Scientist: The target is a glycosyltransferase family 92 protein from Steinernema hermaphroditum: MATVAPLYEDDFCLVGDQNLTIKKYFFPSRKNVVLSVDDIRVVYFAPQDESKYANIRTWGKTKNECYWAPDFRRCLPGNKHRRHNVVVDIEDGLRRGFTVENIDAFLDAIRSVCSFHIIIADNLNV

The starting binder is a nanobody: EVQLVESGGGLVQAGGFLRLSCELRGSTLSFYPMAWFRQAPGKEREFVAGMNRRKATTEFVKGRFTISRDNAKSTVYLQMSSLKPEDTAIYFCARLKPGVSSRYTEESFYWGRGTQVTVSS

Here is the predicted structure of the unmutated complex.
């Protein structure tokens, strides 16, 4: 089986032709979560420095059934202005949150492989 | 500069078929989604079919239209069969711009000039 270079990758996620991998999603096991791009229905995103999302945690469950992959710097001052929080919804009753370092490149990759009708919204809906 | 050149439109009898072509110049097909839209007189532009790296998505009325592509020719096709008078419209080829971060609008795409399809009864 030939290895295919990712369409997008950073420290927090990887988008390939068939899968979105959310790296180190579970805590404390730090296991990845792998989602089929065919299952993704909605992608929400917002800059990490946006104050109305102050309740988003470093990891774990927040309200609205959203479970966040760890990002130790999410709650610290720093270069948040370049990072985004992303929530993906596959309509299984659980929303999955994680960090993305380059939102434009991430969304380009998502649109290259996900349904043409995918809903992408510039708010986290949390 | 990204340019989209549609061809293949024309006048056809109901029940007939046409194949529309859209040549992409100034970029490659392989990464960004491509789509066909149509606009009938007095109506808003509506999605017909789209295609990205993995799959085609079509708005079918009973499976009549199929999108495909030939990456070597940088060309996307819309195969139209069992044509009906209500399919009469200007058909536009579109390619998604890089960096679209919101819901699709007319500003989200590069647009071709369109090709007229007229289906007579």
């Amino acid at each position: 089986m030939a290895t295919v270079a990712p369409l997008y990758e950073d420290d927090f996620c990887l988008v390939g032709d068939q899968n979105l991998t959310i790296k180190k999603y579970f805590f404390p096991s730090r296991k990845n979560v792998v989602l089929s791009v065919d299952d993704i229905r909605v992608v929400y995103f917002a800059p990490q420095d946006e104050s109305k999302y102050a309740n988003i945690r470093t990891w774990g469950k927040t309200k609205n059934e959203c479970y966040w992959a760890p990002d130790f710097r999410r709650c610290l001052p720093g270069n948040k202005h370049r990072r985004h929080n992303v929530v993906v919804d596959i309509e299984d009753g659980l929303r999955r949150g994680f960090t993305v370092e380059n939102i434009d490149a991430f969304l380009d990759a998502i649109r290259s492989v996900c349904s043409f009708h995918i809903i992408i919204a510039d708010n986290l809906n949390v | 500069e990204v340019q989209l050149v549609e061809s293949g439109g024309g006048l056809v009898q109901a029940g007939g078929f046409l194949r529309l072509s859209c040549e992409l110049r100034g970029s490659t097909l392989s990464f960004y989604p491509m789509a066909w839209f149509r606009q009938a007189p007095g109506k808003e532009r509506e999605f017909v079919a789209g295609m990205n790296r993995r799959k085609a998505t079509t708005e079918f009325v009973k499976g009549r239209f199929t999108i495909s592509r030939d990456n070597a020719k940088s060309t996307v096709y819309l195969q139209m069969s069992s044509l009906k008078p209500e399919d009469t419209a200007i058909y536009f080829c579109a390619r998604l711009k890089p960096g679209v971060s919101s819901r699709y609008t007319e500003e989200s795409f590069y647009w071709g000039r369109g090709t007229q399809v007229t289906v007579s009864s």

Where does it sit?

Colleague: Along the target helix bearing Asp108, Arg111 and Ser112, reaching Phe116 in the following loop and the acidic Asp17 and Asp38 nearby. Numbering is sequential along each chain. All structures and outcomes here are computed, not measured.

Scientist: Each trial modifies the incumbent, the best design so far. How would binding shift with G99Y and S101T in CDR3?

Colleague: It would probably weaken sharply. Gly99 makes a backbone hydrogen bond to target Asp108, and Ser101 rests against target Phe45. The variant has no reliable pose, so contacts cannot explain the loss.

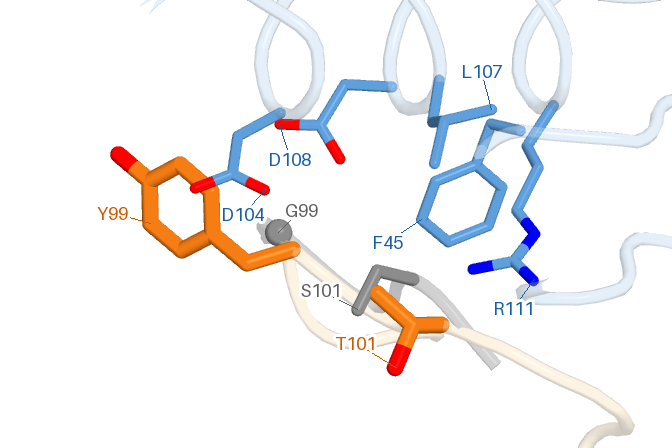
G99Y and S101T overlaid on the incumbent's pose near target Phe45 and Asp108, with old side chains gray, new ones orange and target residues blue. Only one of the repeated predictions is pictured each time, with dashes for its possible hydrogen bonds; the text follows the consensus of the predictions, so the two can differ.

Scientist: Suppose F31H in CDR1 and G50L in CDR2 were present. Would the binder be poorer?

Colleague: Yes, predicted to be far poorer, with no dependable placement. Phe31 lies against target Asp108 and Ser112, while Gly50 grazes target Phe116. Histidine may be too polar, or leucine too bulky.

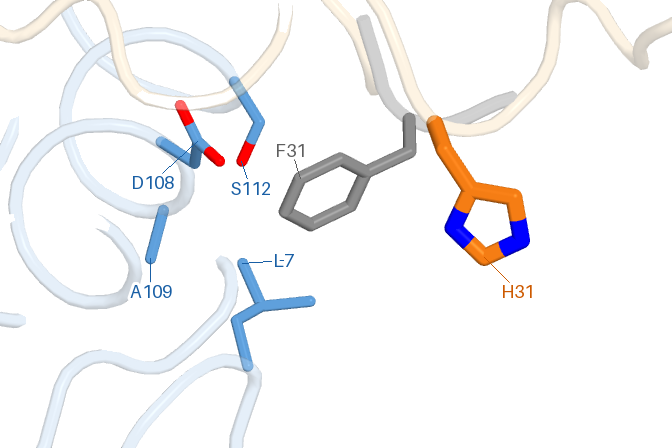
F31H overlaid on the incumbent's pose near target Asp108 and Ser112.

Scientist: Were CDR3 to carry G99L and V100I, how would the binder fare?

Colleague: Likely much worse than the incumbent. Gly99 and Val100 make backbone hydrogen bonds to target Asp108 and Arg111, respectively. Larger aliphatic groups might displace that backbone, but the new pose is uncertain.

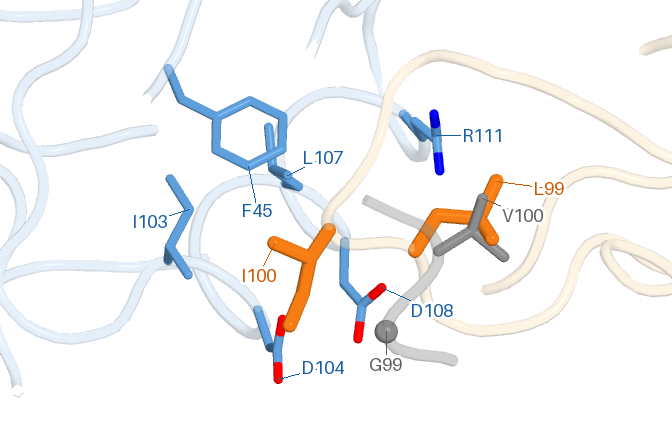
G99L and V100I overlaid on the incumbent's pose near target Asp108 and Arg111.

Scientist: How would you categorise R53N with R54K in CDR2?

Colleague: Strongly affinity-reducing, as modelled. Arg53 forms a salt bridge with target Asp17, and Arg54 with target Asp38. No clear pose emerges, perhaps because asparagine lacks the charge and lysine offers fewer hydrogen bonds.

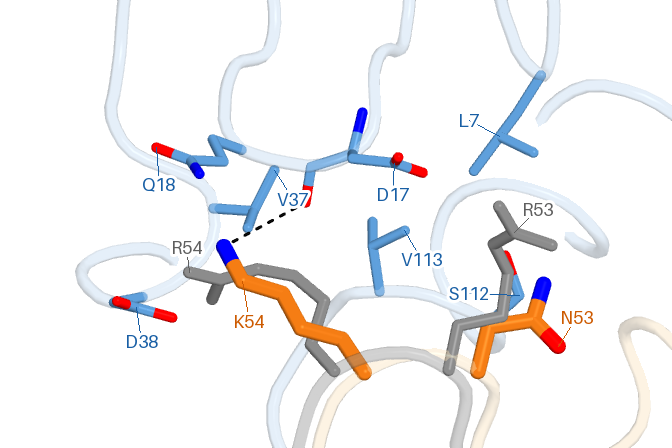
R53N and R54K with target Asp17 and Asp38.

Scientist: How would binding shift with R54Y and, in CDR3, E107D?

Colleague: It would likely weaken greatly, leaving the pose unresolved. Binder Glu107 has no lasting contact, so suspicion falls on Tyr54, which cannot replace the salt bridge to target Asp38.

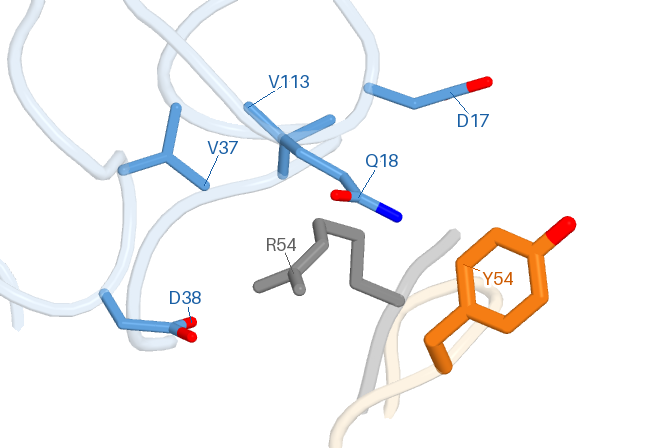
R54Y overlaid on the incumbent's pose near target Asp17 and Asp38.

Scientist: Suppose CDR3 had G99Y and V100D. Would binding suffer?

Colleague: No, it is predicted to improve, making this the incumbent. Tyr99 keeps the backbone bond to target Asp108 and adds packing against target Phe45, Leu107 and Arg111, plausibly covering surface glycine leaves bare. Asp100 loses valine's contacts with target Arg111 and approaches the like-charged target Asp104, but binder Ser101 gains hydrogen bonds to that aspartate. G99Y also appears in the first trial, so its partner seems to matter.

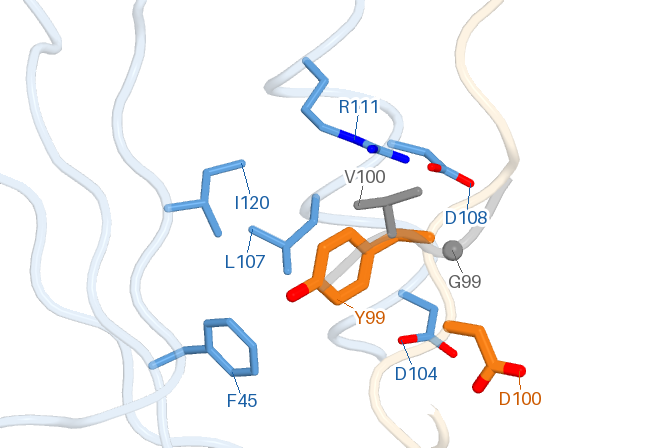
G99Y and V100D with target Phe45, Asp104, Leu107 and Arg111.

Scientist: How would a binder carrying K55H in CDR2 and L96E in CDR3 fare?

Colleague: Likely worse than the incumbent. His55 trades lysine's salt bridge with target Asp38 for a hydrogen bond, and Glu96 adds a salt bridge to target Arg111, where leucine only packs. Binder Lys97 loses its backbone bond to that arginine, though the contacts don't clearly explain the decline.

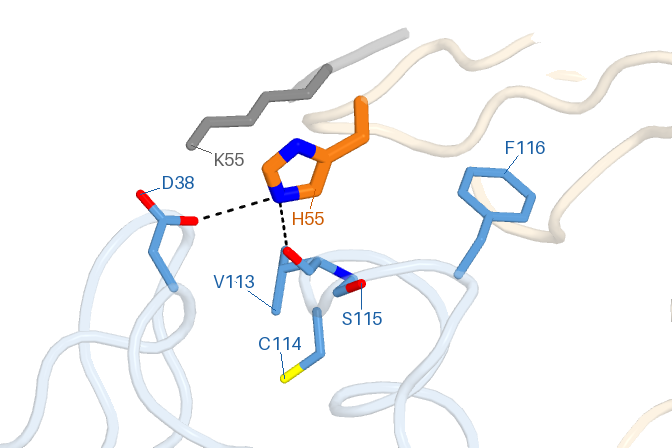
K55H with target Asp38, Val113, Cys114 and Ser115.

Scientist: Which category fits N52L with E59A in CDR2?

Colleague: Strongly affinity-reducing in the prediction, with no trustworthy pose. Asn52 hydrogen-bonds to the target backbone at Val113 and Cys114, and Glu59 to target His117. Neither nonpolar side chain could do that.

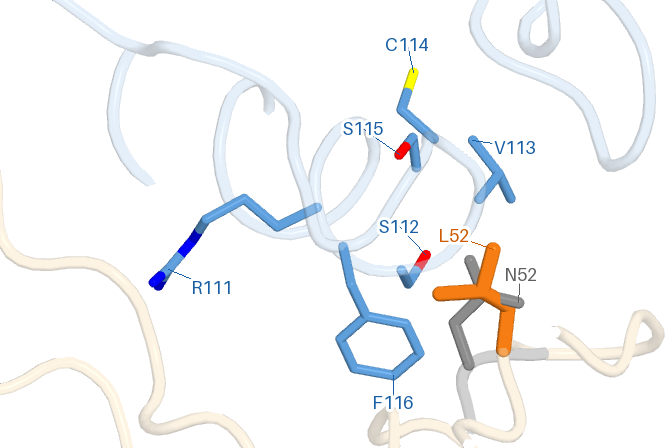
N52L with target Val113 and Cys114.

Scientist: What happens to binding with P33D in CDR1 and K97N in CDR3?

Colleague: It probably falls steeply. Pro33 nestles against target Arg111, Ser112 and Phe116, and Lys97 has its backbone bond to target Arg111. The variant cannot be placed confidently; aspartate may poorly replace a rigid, nonpolar ring.

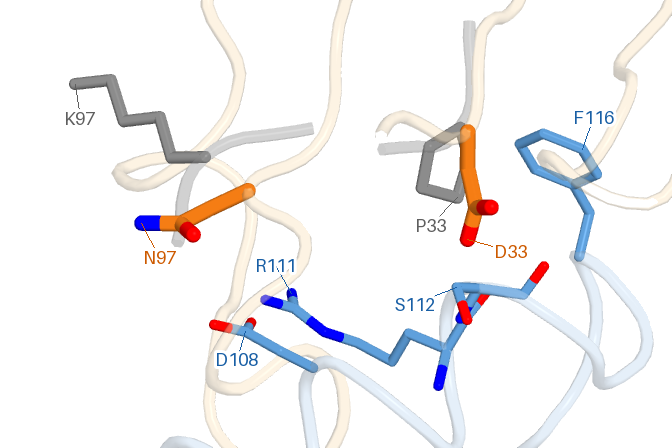
P33D and K97N overlaid on the incumbent's pose near target Arg111 and Phe116.

Scientist: Suppose Y32W in CDR1 came with K55H. A poorer binder?

Colleague: No, a better one by prediction, and the new incumbent. Trp32 still leans on target Asp108, without tyrosine's hydrogen bond. His55 replaces the salt bridge with hydrogen bonds to target Asp38 and the Val113 backbone, and lies against target Cys114, Ser115 and Phe116. A compact polar ring plausibly suits that spot, but K55H loses alongside L96E, so neither substitution earns sole credit.

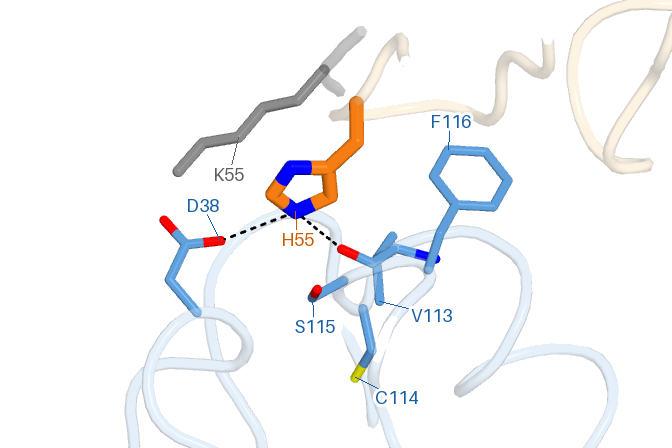
K55H with target Asp38, Val113 and Phe116.

Scientist: Were it to carry M51I in CDR2 and P98H in CDR3, how would it compare?

Colleague: Likely worse than the incumbent. Before and after, position 51 only brushes target Phe116, and position 98 target Asp108 and Arg111. Binder Ser101 loses its hydrogen bonds to target Asp104, perhaps because proline helps shape the loop.

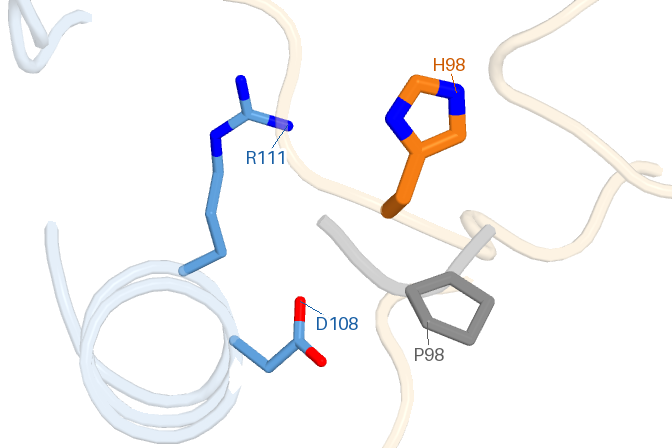
P98H with target Asp108 and Arg111.

Scientist: How would you classify F31Y with G50R?

Colleague: Strongly affinity-reducing, as computed, with no settled pose. Phe31 now contacts target Leu7, Asp108, Ala109 and Ser112, where a hydroxyl may fit badly. Arginine might also crowd the space Gly50 leaves beside target Phe116.

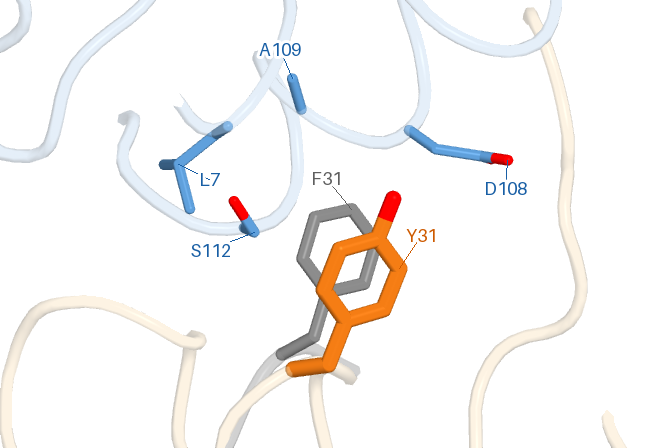
F31Y overlaid on the incumbent's pose near target Leu7 and Ala109.

Scientist: How would binding respond to Y99E and D100L?

Colleague: It would likely weaken greatly, with the pose in doubt. Leucine removes the like-charge pairing with target Asp104, but glutamate gives up the ring lying against target Phe45 and Leu107 and could repel target Asp108.

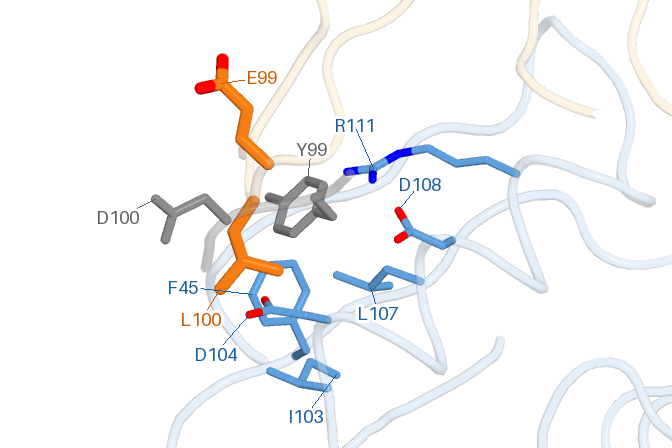
Y99E and D100L with target Phe45, Asp104 and Leu107.

Scientist: Suppose F31T and M51L were present. Would it bind more poorly?

Colleague: Yes, far more poorly in the prediction. Thr31 loses phenylalanine's hold on target Leu7 and the helix, while Leu51, like methionine, merely skims target Phe116. The missing ring is the likelier cause.

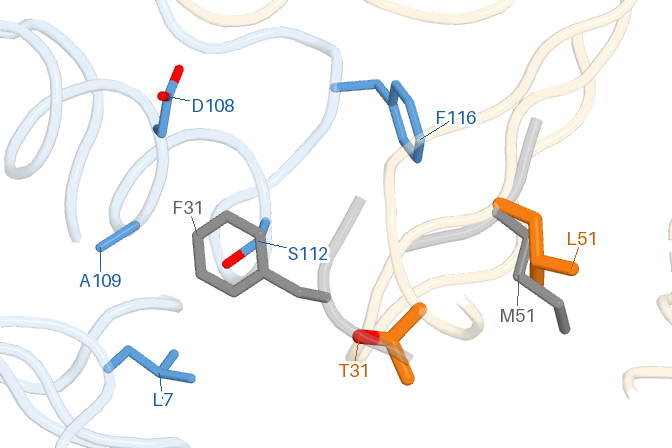
F31T and M51L with target Leu7, Ser112 and Phe116.

Scientist: With H55F and T57R in CDR2, how would it fare?

Colleague: Likely far worse than the incumbent. Phe55 retains the packing but loses histidine's hydrogen bonds to target Asp38 and Val113. Arg57 touches target Phe116 as threonine does, suggesting that the lost bonds matter.

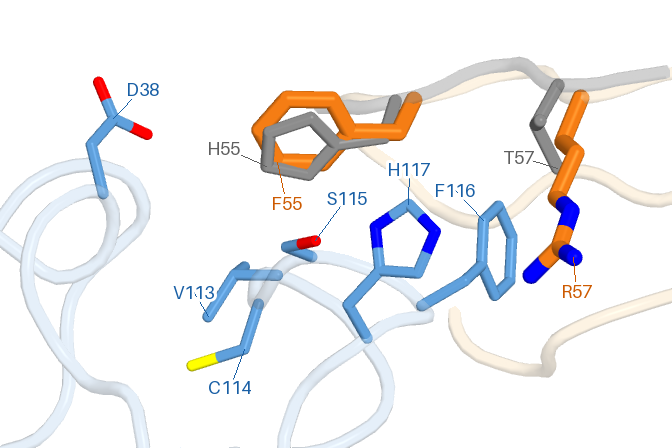
H55F and T57R with target Asp38, Val113 and Phe116.

Scientist: What category do N52Y and T57M fall into?

Colleague: Predicted to be strongly affinity-reducing. Asn52 now bonds to the target backbone at Arg111, Ser112 and Cys114, and Thr57 meets target Phe116. Tyrosine may be too large for the amide's niche, though no reliable pose confirms this.

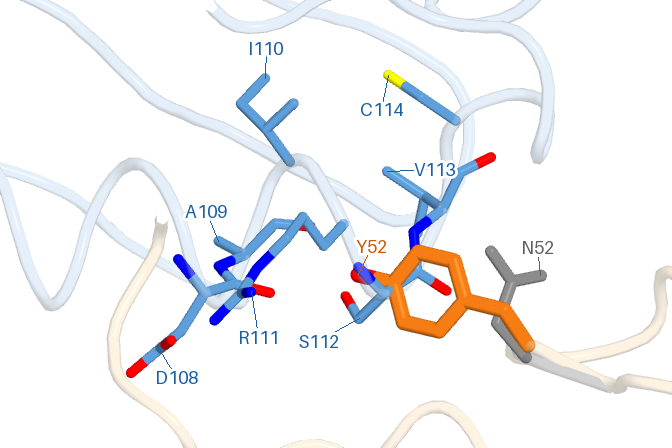
N52Y overlaid on the incumbent's pose near target Arg111, Ser112 and Cys114.

Scientist: How would binding shift with F31Y and T57S?

Colleague: It would probably weaken sharply. Tyr31 keeps most of phenylalanine's packing and hydrogen-bonds to the backbone of target Ala109, while Ser57 scarcely reaches target Phe116. Losing threonine's methyl may hurt, but the contacts hardly explain so large a drop.

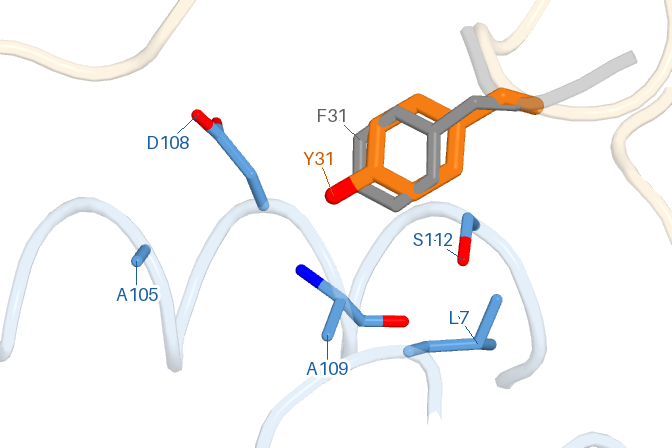
F31Y with target Leu7, Ala109 and Ser112.

Scientist: Suppose it had R54Y and H55R. Would it be poorer?

Colleague: Yes, likely much poorer, with no credible placement. Tyrosine cannot form Arg54's salt bridge to target Asp38, and a long arginine may not reproduce His55's fit against target Cys114 and Ser115.

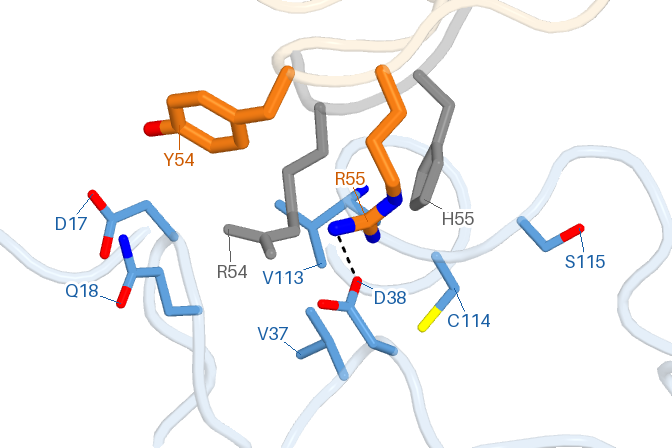
R54Y and H55R with target Asp38, Cys114 and Ser115.

Scientist: Which design is best overall?

Colleague: The one carrying Y32W, K55H, G99Y and V100D. It is predicted to bind far better than the start, with moderate confidence in its interface: EVQLVESGGGLVQAGGFLRLSCELRGSTLSFWPMAWFRQAPGKEREFVAGMNRRHATTEFVKGRFTISRDNAKSTVYLQMSSLKPEDTAIYFCARLKPYDSSRYTEESFYWGRGTQVTVSS

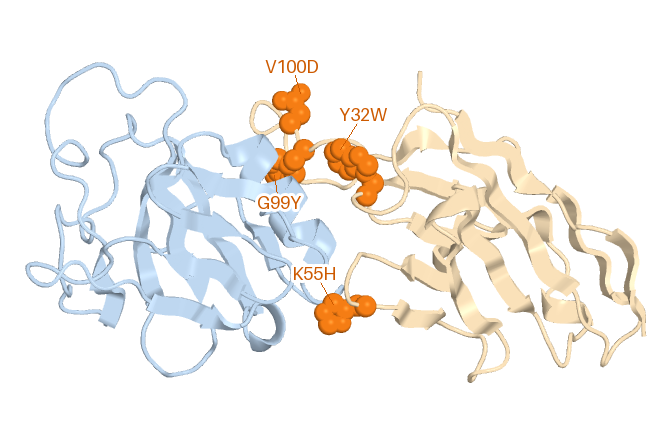
The final complex, target pale blue and binder pale orange, with substituted side chains as orange spheres.

Scientist: What does this target want from a binder?

Colleague: The predictions favor aromatic rings along the target helix: binder Phe31, Trp32 and Tyr99. In CDR2 they favor Asn52's small amide against the target backbone, Arg53 and Arg54 for the target's Asp17 and Asp38, a ring that can hydrogen-bond at 55, and Thr57 beside target Phe116. Binder Ser101 seems best kept within reach of target Asp104.

They disfavor removing those arginines, replacing Phe31, enlarging Gly50 or Asn52, and putting an acid at binder position 33 or 99. Every substitution comes paired with another, so each single-position preference remains an inference.